Designing an antibody Fv against a Streptomyces HTH luxR-type domain-containing protein

Target sequence: MPSRASAQKAEAVRALSGNHTGIDDAPVQGVEGPARPLAPGDPGGISHLTPRERQVLILIGQAAPNRAISRQLVITERTVKAHLANLMVKVGVSTRVEAAIFAYVHHHAIRRPAA

Starting Fv, with each chain numbered sequentially: VH: DVQLQESGPSLVKPSQTLSLTCSVTGDSFANKPWSWIRKFPGNRLEYMGYVASDGFTAYNPSLKSRISITRDTSKNQYYLDLNSVTTEDTATYYCANGELKYWGQGTLVTVSA VL: DIVLTQSPATLSVTPGNSVSLSCRASQSIDSQLHWYQQKSHESPRLLIKFASQLLSGIPSRFSGSGSGTDFTLSINSVETEDFGMYFCQQNYGMPYTFGGGTKLEIK

In silico complex, binder last:
């Protein structure tokens, strides 16, 4: 049985992952030390990102604003917004802040080339 | 379970604004992006755009600046406004989630003088 | 925009026979192609996502294949409940686009 502190952490992590169908790698129950919060989103969606969406997501994780992404990738801001919209659906996040957290936590997987 | 229901007028005059509401019930999807899609006579489907939980929007460029999608988080409602309509905007309008997995029942809007 | 071209426009079949529906993209979309069924007076129903992934609750007689530009929805041993419209949809890029549909009807 999780302790009250662990149950409260599990509840908070589940709330942060609102677009997620469940707790993936939920904090180990009964572990009393600090637990790393689950990032929002679904890492399973990373495999469905296009190369451009991966590039946009990486820069989102570096806190780059749309204008900077537009300049770096040599695409319009409207095109940046289109990529952001699509990648948010694919990785199950609902806000730019959630996308940035997701990108930061999962940056190794996002940078890995498709097999 | 999630349920989506479109509501609004079934008849709109040319040059007016078409305004629709999508009401969402079911607790598990409160923080998800929501989309609007329309189906023209003749079975052509067109993706119109979506709104994210933080108000971020992305619109089909075919609608130019005529479209606005907004949300009221306290009511779990999502709104479509389409300005300056013509008879070519006559269609069945659907709301759906971002993945386009869950769809409302659709509402027919006729644009006619 | 990415254009999806479905063929045939209408497909007449006797129940029990098998059919294949085609969707062709104007550019490579990898496997980012989804299939929907829409019966009269109903909303679209997602059958297959990402070219070949059958959704839970969809009968196993439905299958999907393809990648790049050419995609196929197959229905093995069509049942009377399968008649209706079928649409493909891509989410490779915004705006999402749909094919023009294939009407599956009884022969």

Every structure and binding change here is a computer prediction, and none has been measured.

What happens when the starting design, the first baseline, takes heavy-chain F56V and G98S with light-chain N91T? The mutant ranks far worse and has no reliable pose. In the baseline, heavy-chain F56 lies against target K81, L84 and A85, a surface that valine may be too short to cover. Heavy-chain G98 only grazes target V89, while the light-chain N91 backbone hydrogen-bonds to target N86 and K90. Any of the substitutions could be responsible.

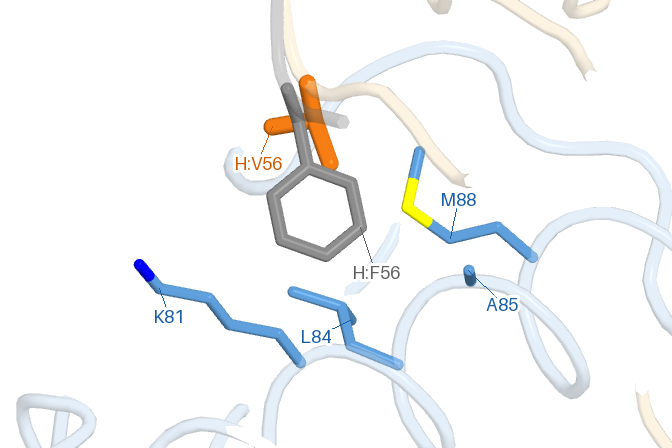
Heavy-chain F56V beside target K81, L84, A85 and M88, with the old side chain gray, the new one orange and target residues blue. The close-ups each come from a single predicted structure, whose polar contacts are dashed; the text counts only contacts that most of the models share.

How do heavy-chain S28Y and F56I fare with light-chain Y96F? They bring a predicted loss, and the pose shifts. Heavy-chain position 28 makes no lasting contact either way. The isoleucine keeps target L84 and reaches R96 but leaves K81 and A85. Light-chain F96 still rests against target N86, without the hydroxyl needed to hydrogen-bond to it. Light-chain N91 also loses its bond to target K90, and light-chain M94 parts from target A85 and N86.

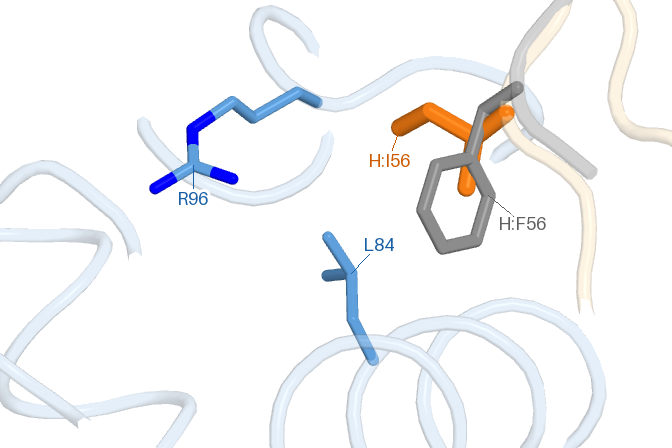
Heavy-chain F56I near target L84 and R96, with the old binder overlaid on the new pose.

What about heavy-chain D54E and E99A? This mutant scores far below the baseline, and the model cannot place it with confidence. Heavy-chain D54 sits against target T95 and hydrogen-bonds to the backbone of R96, a geometry that the longer glutamate might upset despite its matching charge. Alanine at heavy-chain 99 would offer target V89 less surface than the glutamate does.

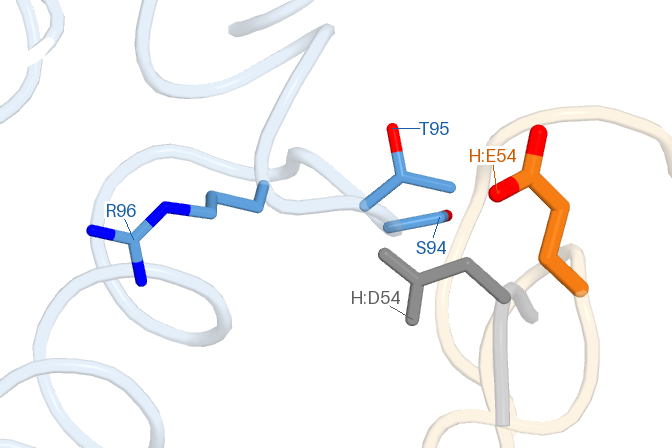
Heavy-chain D54E beside target S94, T95 and R96.

Where does heavy-chain F56Y with light-chain F50T rank? Far worse, with no dependable pose. Tyrosine keeps the ring that covers target K81, L84 and A85, but adds a hydroxyl that may sit poorly on largely nonpolar surface. Threonine removes the light-chain ring that rests against target H48. The pair does not reveal which matters more.

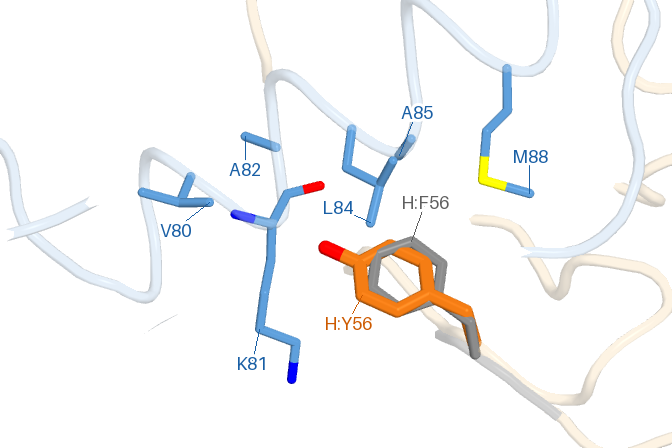
Heavy-chain F56Y near target K81, L84 and A85, overlaid on the baseline pose.

What comes of heavy-chain Y50R and light-chain G93A? The predicted loss is large, and the binding mode becomes uncertain. Heavy-chain Y50 both leans on target A85 and hydrogen-bonds to its backbone. Arginine can donate hydrogen bonds too, but it would bring a flexible, charged chain to a small hydrophobic residue. Light-chain G93 hardly meets target N86, so its contacts say little about the alanine.

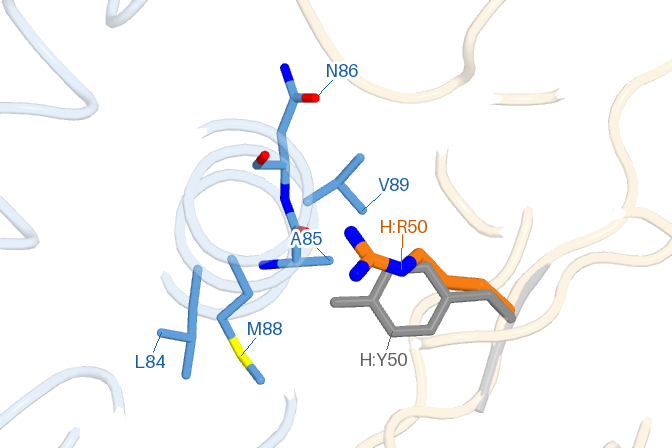
Heavy-chain Y50R among target L84, A85, N86, M88 and V89, overlaid on the baseline pose.

How does the light chain respond to F50V, Y92S and Y96S? The mutant scores far below the baseline and yields no trustworthy complex. In the baseline, light-chain F50 meets target H48, light-chain Y92 meets target T50, and light-chain Y96 both touches and hydrogen-bonds to target N86. Replacing these rings with small side chains probably strips away too much contact surface.

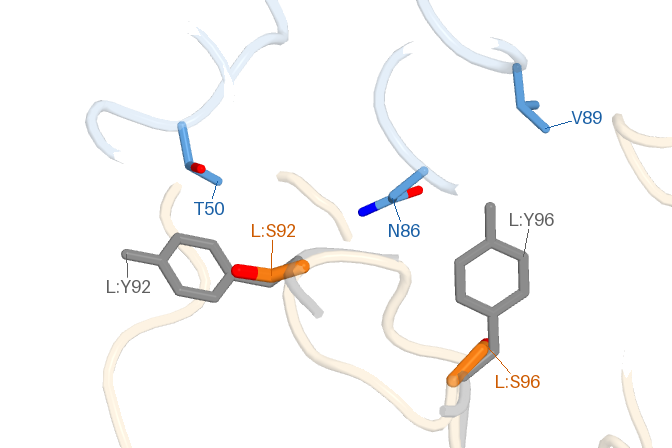
Light-chain Y92S and Y96S near target T50, N86 and V89, overlaid on the baseline pose.

What do light-chain Q32N and M94L do? The mutant ranks about level with the baseline, which stays in place. The shorter amide at position 32 keeps the hydrogen bond to target K90 but loses the one to the H48 backbone. Leucine holds on to target A82 while giving up methionine's contacts with A85 and N86. The unchanged ranking suggests that the lost contacts are not essential.

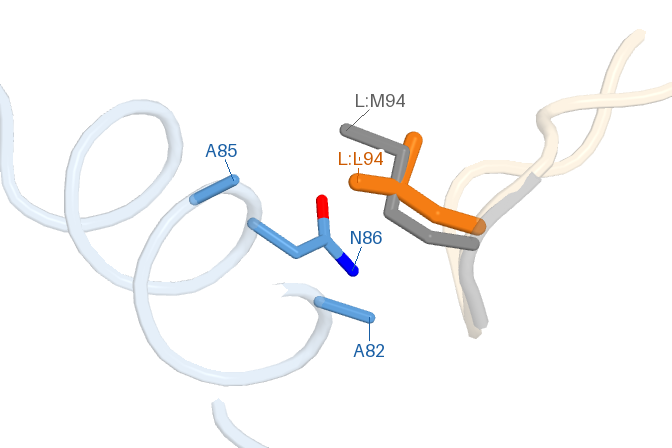
Light-chain M94L beside target A82, A85 and N86.

How do heavy-chain K32Y, F56W and T57F turn out? They give a large predicted loss, with no convincing pose. Heavy-chain K32 and T57 only brush target S94 and K81, respectively. Putting rings at both sites, while enlarging the ring that already covers target K81, L84 and A85, could crowd the interface, though that remains a guess without a reliable structure.

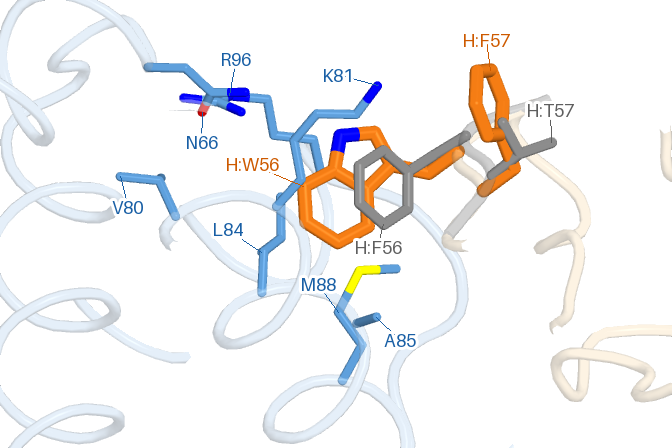
Heavy-chain F56W and T57F near target K81, L84, A85, M88 and R96, overlaid on the baseline pose.

What if heavy-chain F56V is paired with light-chain G93T? The mutant ranks far worse, and its placement is unresolved. Valine again replaces the ring lying on target K81, L84 and A85, so lost coverage is a plausible common cause. However, a branched threonine could also strain the light-chain loop where glycine skims target N86.

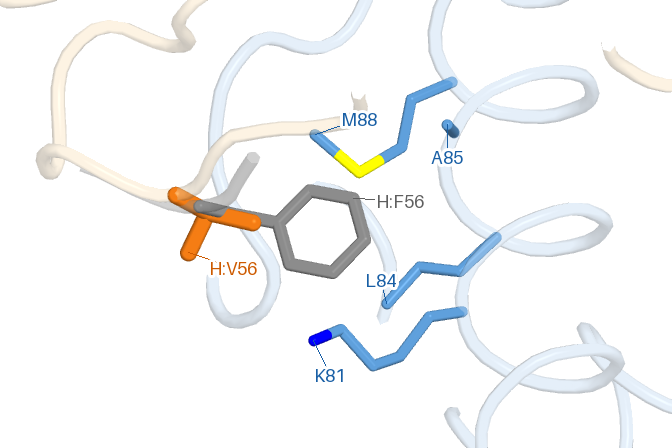
Heavy-chain F56V next to target K81, L84, A85 and M88.

What is the effect of heavy-chain N31F with light-chain N91Y and Y96V? This combination scores below the baseline. Heavy-chain position 31 goes from a backbone hydrogen bond with target S94 to a faint touch. Light-chain Y91 keeps the backbone bond to target N86 but not to K90, and light-chain V96 scarcely reaches N86, where tyrosine both packed and bonded. Target A85 also loses its bond with heavy-chain Y50 and its contact with light-chain M94. A general loosening along this helix may explain the result.

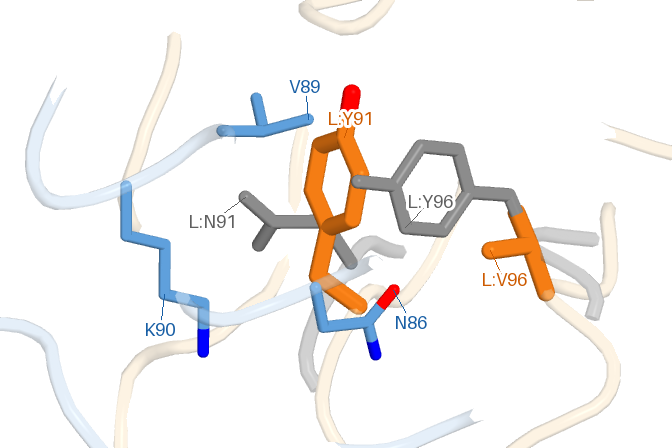
Light-chain N91Y and Y96V beside target N86, V89 and K90.

How do heavy-chain Y50R and F56I behave together? They score far below the baseline, and no credible pose emerges. Both remove rings that lie against target A85, and the tyrosine's bond to that residue's backbone is put at risk. An earlier F56I mutant kept a pose, whereas neither Y50R mutant does. That casts suspicion on the arginine without isolating it.

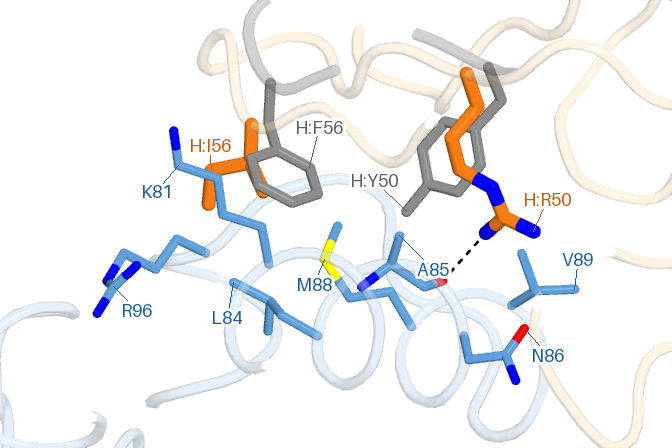
Heavy-chain Y50R and F56I near target K81, L84, A85, M88 and R96.

What follows from heavy-chain N31L and F56Y with light-chain Y92H? A large predicted loss follows, and the model settles on no firm arrangement. Heavy-chain N31 bonds to target S94 through its backbone, so leucine could disturb that bond only indirectly. Tyrosine again adds a hydroxyl near target K81, L84 and A85, and histidine offers target T50 a smaller, more polar ring. Their separate effects are unknown.

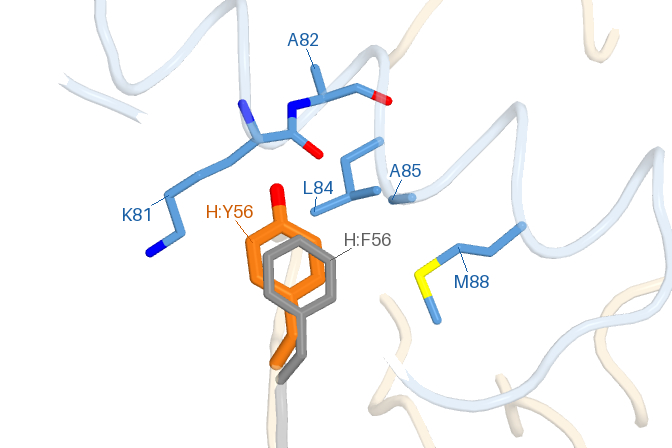
Heavy-chain F56Y beside target K81, A82, L84, A85 and M88, overlaid on the baseline pose.

Where does heavy-chain A52G with light-chain Q32N and Y96W land? It ranks worse. Glycine gives up alanine's slight touch on target M88 and still only grazes S94. Light-chain N32 again bonds to target K90 but not H48. Tryptophan keeps the packing and hydrogen bond with target N86 and adds V89, yet light-chain M94 loses target A85 and N86. Similar losses were tolerated in the Q32N and M94L mutant, so the contacts do not fully explain this drop.

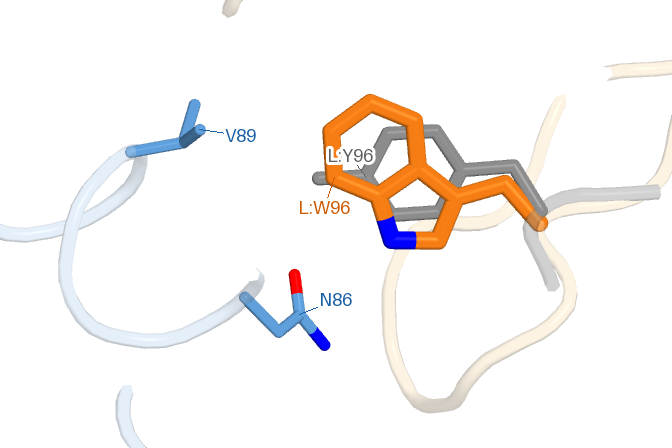
Light-chain Y96W beside target N86 and V89.

What about heavy-chain K32V and light-chain N91E? The mutant scores far below the baseline, with its docking left in doubt. Heavy-chain K32 has little contact with target S94 to lose. Glutamate might seem a match for target K90, but light-chain N91 binds target N86 and K90 through its backbone, and a longer, charged side chain could displace that backbone.

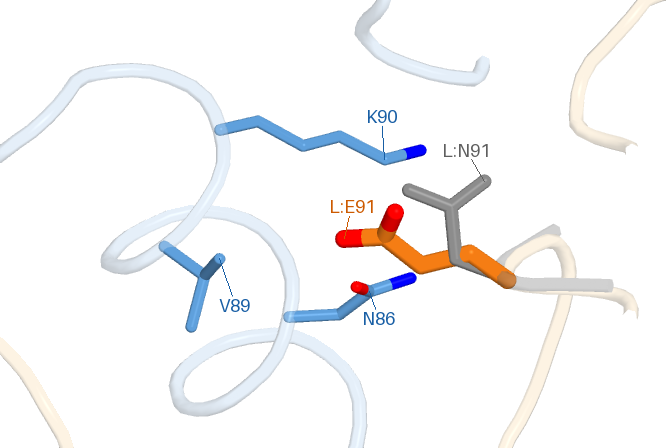
Light-chain N91E near target N86, V89 and K90, overlaid on the baseline pose.

What happens with heavy-chain P33I and light-chain Q32N? They give a predicted gain, and both carry forward into a new baseline. Proline met only target S94, whereas isoleucine also reaches M88 and V89, hydrophobic residues that suit its branched hydrocarbon chain. Heavy-chain A52 now settles against target S94, while light-chain M94 leaves target A82. Light-chain N32 keeps the bond to target K90 and drops the one to H48. Since Q32N also appeared in level and worse mutants, the isoleucine is the likelier source of the gain, though it is never tested alone.

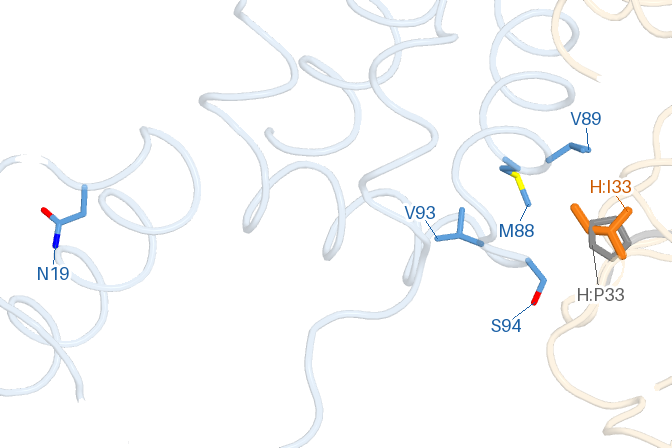
Heavy-chain P33I beside target M88, V89, V93 and S94.

How do heavy-chain S53G and A58Y with light-chain N91S compare with that baseline? The mutant scores above it, and all three substitutions are kept. Heavy-chain A58 hardly reached target A85, but tyrosine lies against both A82 and A85, whose small side chains leave room for a ring. Glycine retains the backbone-to-backbone bond with target S94 while shedding serine's other bonds to it. Light-chain S91 keeps the backbone bond to target N86 and loses that to K90. The added packing may outweigh the lost bonds, although the credit cannot be divided.

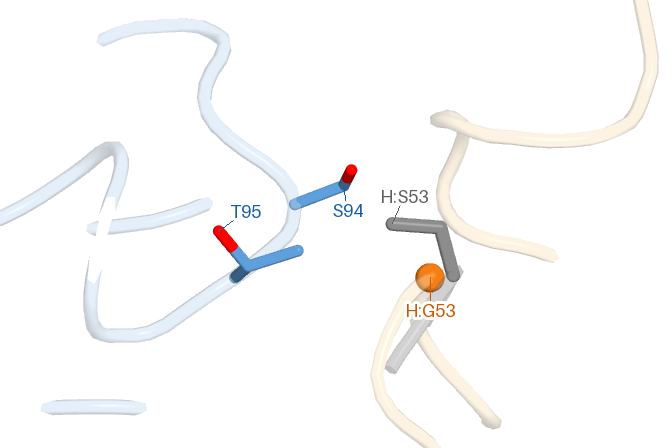
Heavy-chain S53G beside target S94 and T95.

Which design ranks best overall? The one carrying heavy-chain P33I, S53G and A58Y with light-chain Q32N and N91S. It ranks far better than the start, and its predicted interface is confident.

Final Fv: VH: DVQLQESGPSLVKPSQTLSLTCSVTGDSFANKIWSWIRKFPGNRLEYMGYVAGDGFTYYNPSLKSRISITRDTSKNQYYLDLNSVTTEDTATYYCANGELKYWGQGTLVTVSA VL: DIVLTQSPATLSVTPGNSVSLSCRASQSIDSNLHWYQQKSHESPRLLIKFASQLLSGIPSRFSGSGSGTDFTLSINSVETEDFGMYFCQQSYGMPYTFGGGTKLEIK

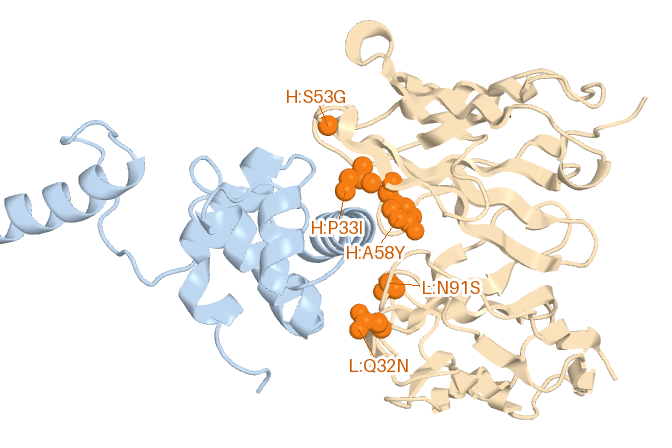
The whole final complex, with the target pale blue, the binder pale orange and side chains that differ from the start as orange spheres.

What does this target want from a binder? The predictions favor hydrophobic and aromatic cover along the target helix from K81 to V89. That means isoleucine at heavy-chain 33 against target M88 and V89, phenylalanine at heavy-chain 56 over target K81, L84, A85 and M88, and tyrosines at heavy-chain 50 and 58 around target A85. On the light chain, they favor Y96 packing against and bonding to target N86, with the rings of F50 and Y92 meeting target H48 and T50.

The favored polar contacts rely heavily on backbone atoms. Heavy-chain N31 and G53 hold target S94, heavy-chain D54 bonds to the target R96 backbone, and light-chain S91 and Y92 hold target N86. Small side chains suffice at heavy-chain 53 and light-chain 91, and the bonds to target H48 and K90 appear dispensable.

The predictions argue against replacing heavy-chain F56 or light-chain Y96, even with other aromatics, and against arginine at heavy-chain 50 or shrinking several light-chain rings at once. Because every mutant combines substitutions, these warnings are patterns across mutants, not isolated effects.